# Reading a minibinder's interface with a Porphyromonas UPF0102 protein

The starting design is an 85-residue minibinder that rests two helices, several loops and a short strand against its target, the UPF0102 protein HMPREF2890_08230 from Porphyromonas.

Target sequence: MRSDNASATDGHAIELMCADLMRQKGYTIIAQNYKSGPLELDLIVMEGTTLCFIEVKARSNLGALRDLESLITPQKQLNILRAAKAFLQDKKGGRHLVYSDIRFDYLLIYVPKDGREPGYKIFRNAIYDMPPGYEDIRL

Starting design: MSKKLEKLYKEFLKSLKAGEKFDFNMSDEILDALAIFAYEKSPLAYKHFLYRYGKYGVFDDPDAEIFGKGVEGDPTEEQLEEILR

In silico complex, binder last:
């Protein structure tokens, strides 16, 4: 008889994989799973003097990772920007952080269900054009 | 299906040996099956398959980092010998 709750731990496993990957690349982890009301940020790191807001997308199928429009929607970008602004104004967040630049990245993760090794791809600067009201977020 | 995967895997190995781009233009079902097939043949070949998929198969971004933890380029001669063994 088999009882399997593997789906309940998948998000935690992804979180640990992200932390391990960031440390291997020499990034300093500032926060994971930051929340401010309905606003969420998956991963916040420092690469040198650049503060990076990283959205994490994990899929168990390789093909699911190549549909860019479903991975990076305008609404998702706005939500990330709103959350980043809240984080930067938050005394318990990033209000006192010292940085020279801000960057918005996507981290794509392939996590096969059969235990094969995962794959990773970081999209640096996934949000290039700032929408109205966010033109100065990097300043 | 098995004969198609064997042919595609041989084409992947050829591209890997030559240092050439592999064509990942295939259905999602075949792509995932090929990844499993590669792993069953050689875990090292699977890692290089992921690396090349990240480089050539997932939208071409010159600044993007690559799939395949622990793989940072084309296989060495020793790695190729292992994969082709």
């Amino acid at each position: 008889m088999r009882s399997d709750n593997a789906s309940a731990t998948d998000g935690h496993a992804i979180e640990l994989m992200c932390a391990d990957l960031m440390r291997q690349k020499g990034y300093t982890i500032i926060a994971q799973n930051y929340k401010s009301g309905p606003l969420e940020l998956d991963l916040i790191v420092m690469e040198g003097t650049t503060l990076c807001f990283i959205e994490v997308k994990a899929r168990s199928n390789l093909g699911a990772l190549r549909d860019l429009e479903s991975l990076i929607t305008p609404q998702k970008q706005l939500n990330i920007l709103r959350a980043a602004k809240a984080f930067l104004q938050d005394k318990k967040g990033g209000r006192h952080l010292v940085y020279s630049d801000i960057r918005f990245d996507y981290l794509l993760i392939y996590v096969p269900k059969d235990g094969r090794e995962p794959g990773y791809k970081i999209f640096r600067n996934a949000i290039y054009d700032m929408p109205p009201g966010y033109e100065d977020i990097r300043l | 299906m098995s004969k198609k995967l064997e042919k595609l895997y041989k084409e992947f190995l050829k591209s890997l040996k030559a240092g050439e781009k592999f064509d990942f233009n295939m259905s999602d079902e075949i792509l995932d099956a090929l990844a499993i097939f590669a792993y069953e043949k050689s875990p090292l070949a699977y890692k290089h398959f992921l690396y090349r998929y990240g480089k050539y198969g997932v939208f071409d971004d010159p600044d993007a980092e690559i799939f395949g933890k622990g793989v940072e380029g084309d296989p060495t001669e020793e790695q190729l010998e292992e994969i082709l063994r």

The binder's second and third helices meet around the target's Leu62 and reach a target loop carrying Arg116 and Glu117. The binder's strand pairs with the target's through backbone hydrogen bonds to target residues Tyr120 and Ile122.

All structures and effects of sequence changes here come from computer predictions, not measurements. Each mutant is built on and compared with the template, the best design so far. Changes always refer to binder positions.

## The second helix and the loop before the strand

A35W gives a far poorer predicted binder. The binder's Ala35 only grazes the target's Leu62 and Arg116, and with tryptophan there, no reliable bound arrangement emerges. The large ring probably lacks room.

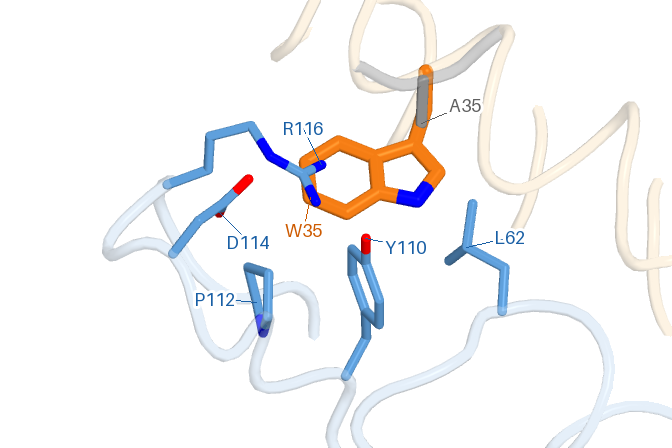
A35W overlaid on the template's pose, with the old side chain gray, the new one orange and target residues, including Leu62, Tyr110 and Arg116, blue. The close-ups each come from a single predicted structure, whose polar contacts are dashed; the text follows the consensus of the predictions, so the two can differ.

With F59Q, predicted affinity decreases sharply. The binder's Phe59 lies against the target's Leu68 and Phe123, while its backbone hydrogen-bonds to target Lys121. The mutant cannot be placed with confidence, perhaps because a polar amide suits this greasy patch poorly.

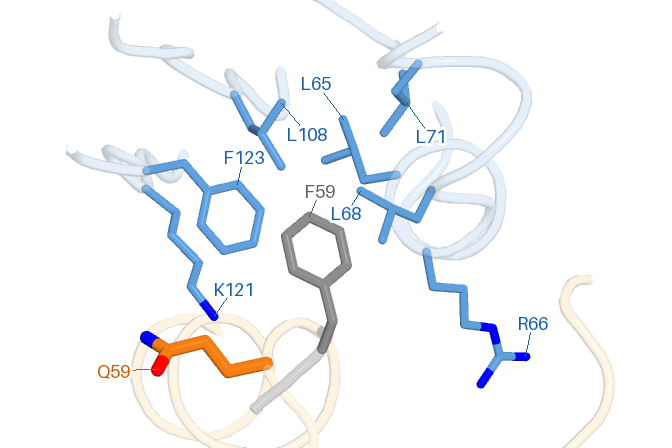
F59Q overlaid on the template's pose, near target Leu68, Lys121 and Phe123.

## The third helix, strand and loops

Y53I is predicted to be tolerated, with no real gain, so the template stays. Tyr53, in the binder's third helix, leans on the target's Leu62 and hydrogen-bonds to its backbone, whereas isoleucine hardly reaches it. Binder Leu50 also loses touch with that leucine, but a new contact between binder Val58 and target Arg66 may compensate.

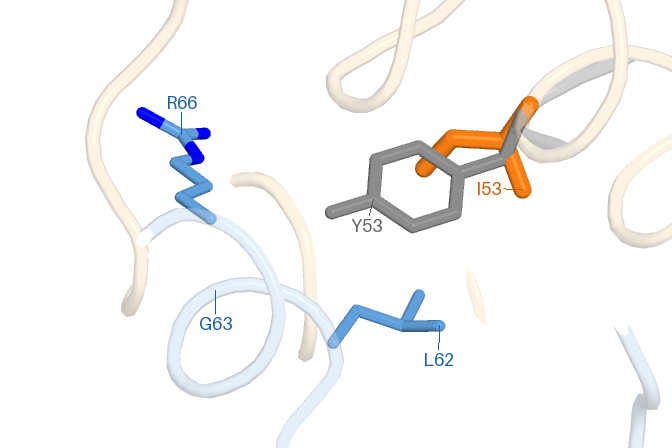
Y53I beside target Leu62, Gly63 and Arg66.

Together, S27T and F67I are predicted to destabilize the complex severely. Ser27, in a binder loop, merely brushes target Arg66, while Phe67 in the strand meets target Tyr120 through both packing and backbone pairing. The mutant has no dependable placement. Loss of the aromatic ring is the likelier cause, though neither change is tested alone.

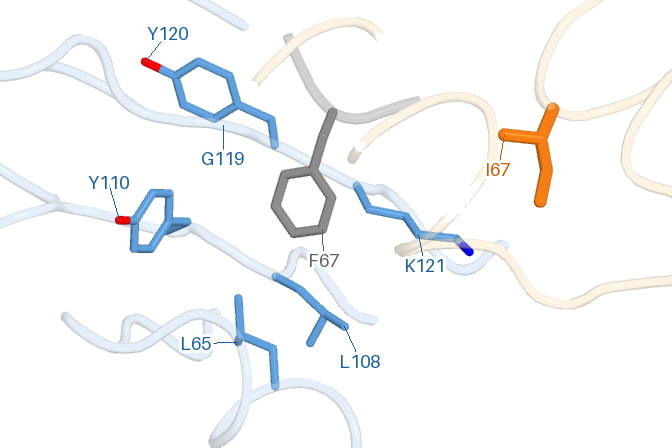
F67I overlaid on the template's pose, near target Gly119, Tyr120 and Lys121.

Combining Y39N and F59G gives a far better predicted binder, which becomes the template. In the binder's second helix, Asn39 rests on target Arg116 as the tyrosine did. In its loop, Gly59 gives up the ring's packing and only skims target Leu68 and Lys121. Binder Leu50 also loses its contact with target Leu62.

These contacts do not explain the gain. Glycine might allow a loop shape that neither phenylalanine nor glutamine adopts easily, but the credit cannot be divided between the two changes.

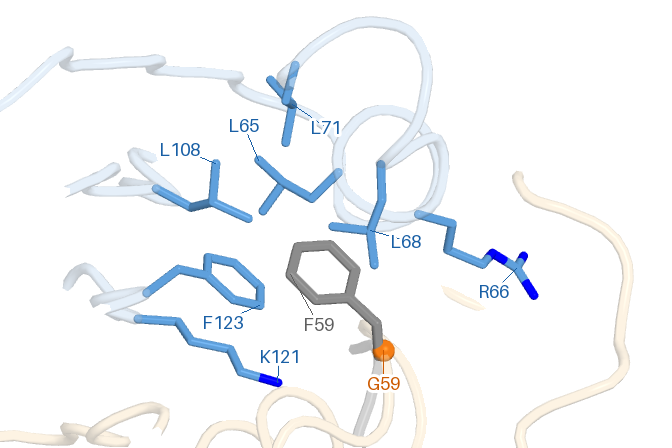
F59G with target Leu68, Lys121 and Phe123.

## Around the target's Leu62 and Tyr110

L50K is predicted to be highly damaging. Leu50, in the binder's third helix, sits against the target's Tyr110, and the lysine mutant finds no convincing fit. Burying a charge at a hydrophobic contact is a plausible cost.

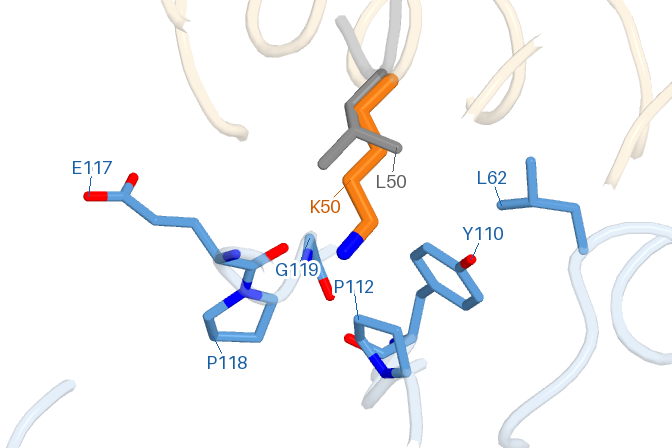
L50K overlaid on the template's pose, near target Leu62, Tyr110 and Glu117.

The mutant carrying L31W and I36L is far inferior by the score. Both positions lie in the binder's second helix, where Leu31 presses on target Leu62 and Ile36 scarcely reaches target Asp114 and Arg116. How the mutant would sit is uncertain. Tryptophan may crowd the leucine pair, although a contribution from I36L cannot be excluded.

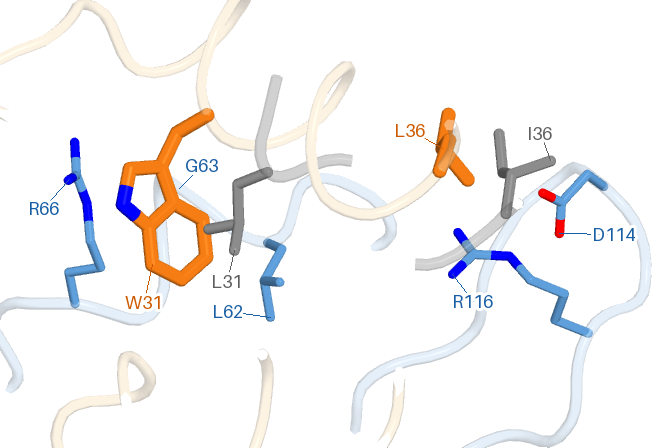
L31W and I36L with target Leu62, Gly63, Arg66, Asp114 and Arg116.

Predicted affinity decreases with A35L. Leucine packs against the target's Leu62 and Tyr110, where alanine makes little contact, but binder Asp32 loses both its contact with target Asn61 and its hydrogen bond to the backbone of target Leu62. The added bulk may nudge the helix out of position, which would also fit the heavier penalty for tryptophan.

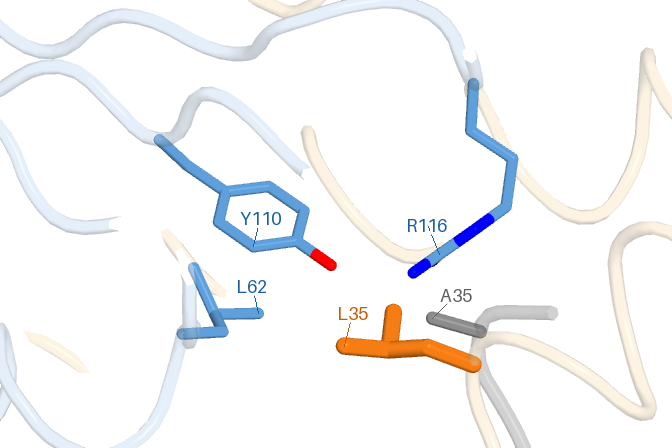
A35L among target Leu62, Tyr110 and Arg116.

L31A makes a much poorer predicted binder. Alanine is too short to keep leucine's packing on target Leu62, and contacts shift elsewhere. Binder Tyr53 trades its hydrogen bond to that residue's backbone for one to target Arg66, while binder Tyr46 and Val58 lose hydrogen bonds to the target. A new backbone bond from binder Asp63 to target Arg124 does not make up the difference. Leu31 appears to hold the binder in register.

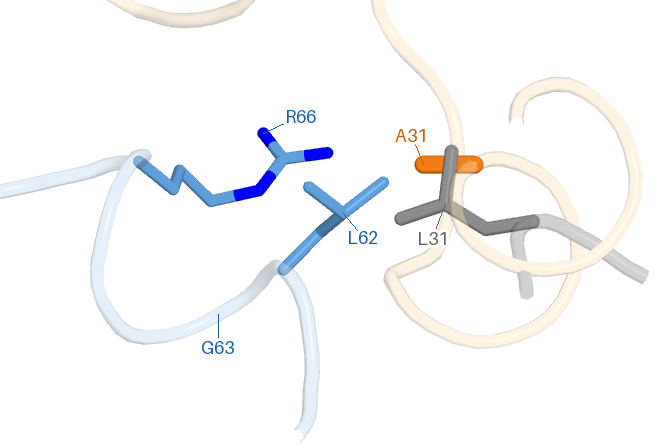
L31A facing target Leu62, Gly63 and Arg66.

## Along the target's strand and neighboring loop

G54L is predicted to stabilize the complex, and it joins Y39N and F59G in the template. This third-helix position keeps its backbone hydrogen bond to target Lys121 and now lays a side chain over target Gly119. Leucine probably fills space left open between two glycines, and it also generally favors a helix more than glycine does. That seems to outweigh the loss of binder Tyr46's hydrogen bond to target Arg116 and binder Val58's packing on target Lys121.

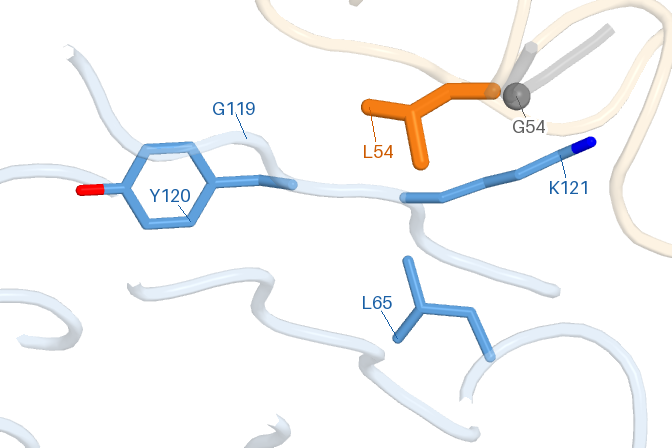
G54L with target Leu65, Gly119, Tyr120 and Lys121.

D63N leaves predicted affinity about the same and is not kept. The binder's Asp63 is a loop residue with no lasting target contact, and asparagine only brushes target Ile122 and Arg124. The charge here appears to matter little.

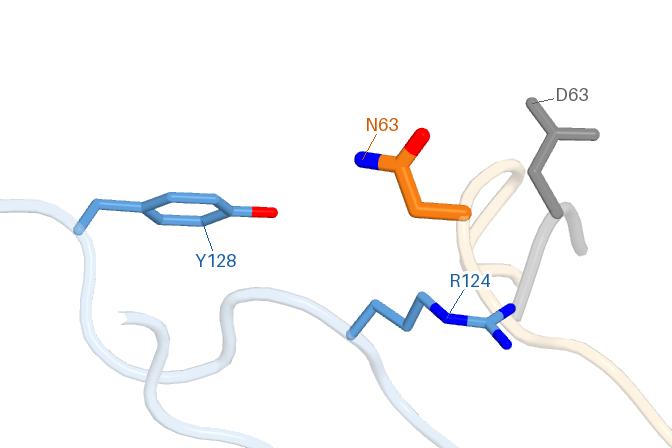
D63N near target Arg124 and Tyr128, with the template overlaid on the mutant's pose.

K47N is level with the template by the score, so lysine stays. Lys47, in the binder's third helix, lies against target Glu117, which the shorter asparagine hardly reaches. Binder Lys69 picks up a contact with the same glutamate, possibly covering the loss.

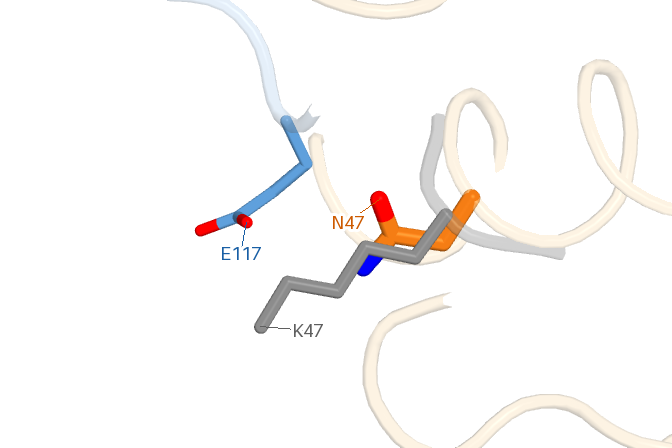
K47N next to target Glu117.

E65Y is predicted to be tolerated but brings no advantage, and is set aside. In the binder's strand, Glu65 forms salt bridges with target Lys25 and Arg124. Tyrosine instead packs on target Ile122 and Arg124 and hydrogen-bonds to the arginine, while binder Leu54 gains a contact with target Tyr120. Backbone pairing with target Ile122 survives, and the side-chain interactions look like an even trade.

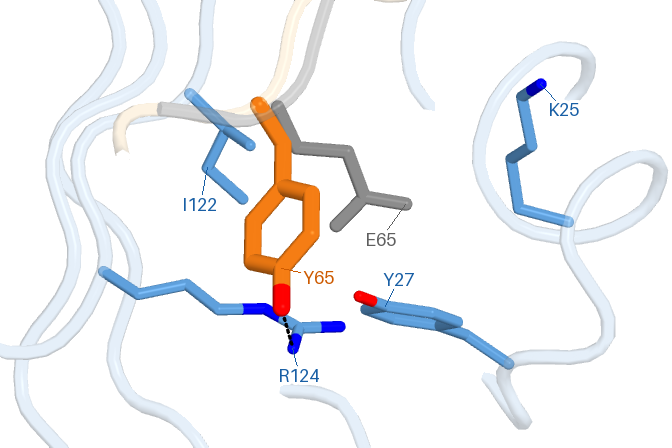
E65Y among target Lys25, Tyr27, Ile122 and Arg124.

## The rim of the interface

Pairing D28L with I36Y yields a comparable predicted binder, and the template is unchanged. In the binder's second helix, Leu28 rests on target Gly63 just as aspartate does, and Tyr36 packs on target Asp114, which isoleucine only grazes. Either both changes matter little or their effects cancel.

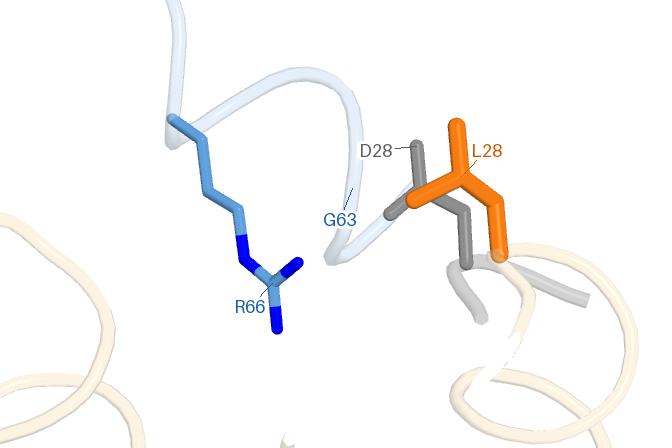
D28L beside target Gly63 and Arg66.

With G68V, predicted affinity increases, and the change is carried forward. The binder's Gly68, just past its strand, has no consistent target contact. Valine lightly touches target Glu117, Pro118 and Gly119, and the adjacent binder Lys69 settles against that glutamate. With so little direct contact, valine may help by steadying the end of the strand, as its branched side chain favors an extended backbone.

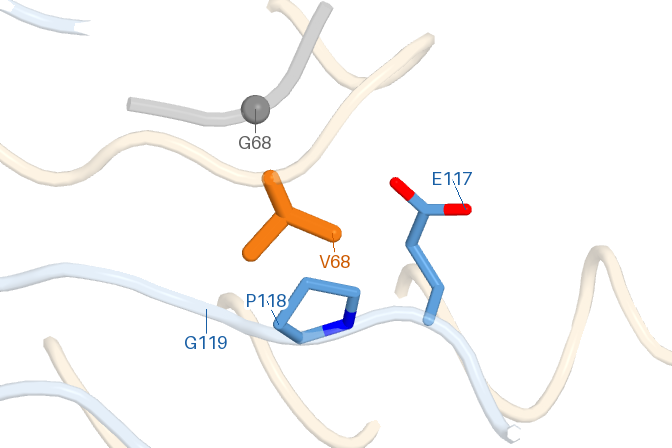
G68V alongside target Glu117, Pro118 and Gly119.

K69S is predicted to be neutral and is not adopted. Serine at this binder loop position contacts target Glu117 as lysine does, suggesting that the contact does not need a positive charge.

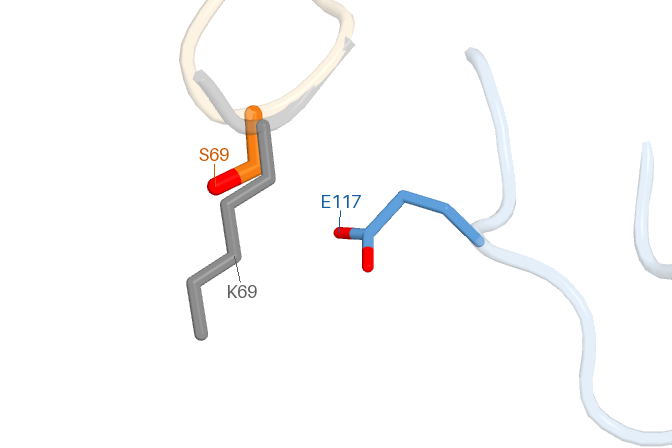
K69S with target Glu117.

## The whole interface

The best design of the series carries Y39N, G54L, F59G and G68V. It is a far better predicted binder than the start, and its interface is modelled with confidence.

Final design: MSKKLEKLYKEFLKSLKAGEKFDFNMSDEILDALAIFANEKSPLAYKHFLYRYLKYGVGDDPDAEIFVKGVEGDPTEEQLEEILR

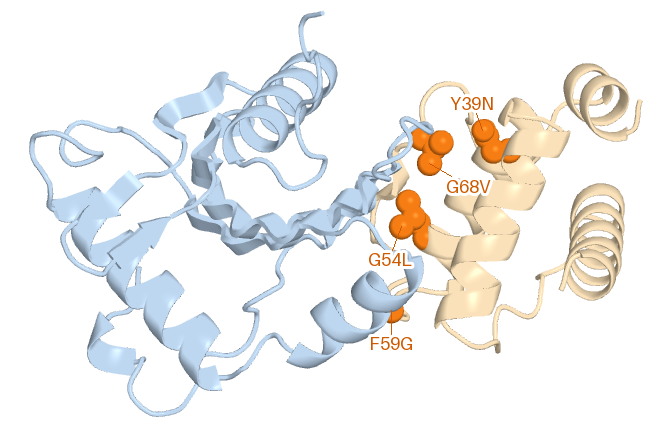
The final complex, with the target pale blue, the binder pale orange and the side chains that differ from the start as orange spheres.

The predictions favor a closely fitted hydrophobic center, with binder Leu31 on the target's Leu62, binder Leu50 on its Tyr110, binder Leu54 over its Gly119, and a small alanine at binder position 35. Alongside, binder positions 65 and 67 pair with the target's strand. Position 65 accepts glutamate or tyrosine, phenylalanine is the safer choice at 67, and valine is preferred to glycine at 68. Asn39 and Gly59 in the binder are favored as a pair.

Binder positions 47, 53, 63 and 69 tolerate the alternatives tried, as do 28 and 36 when changed together. The predictions argue against bulk at 35, lysine at 50, glutamine at 59, and shrinking or, less certainly, enlarging the leucine at 31.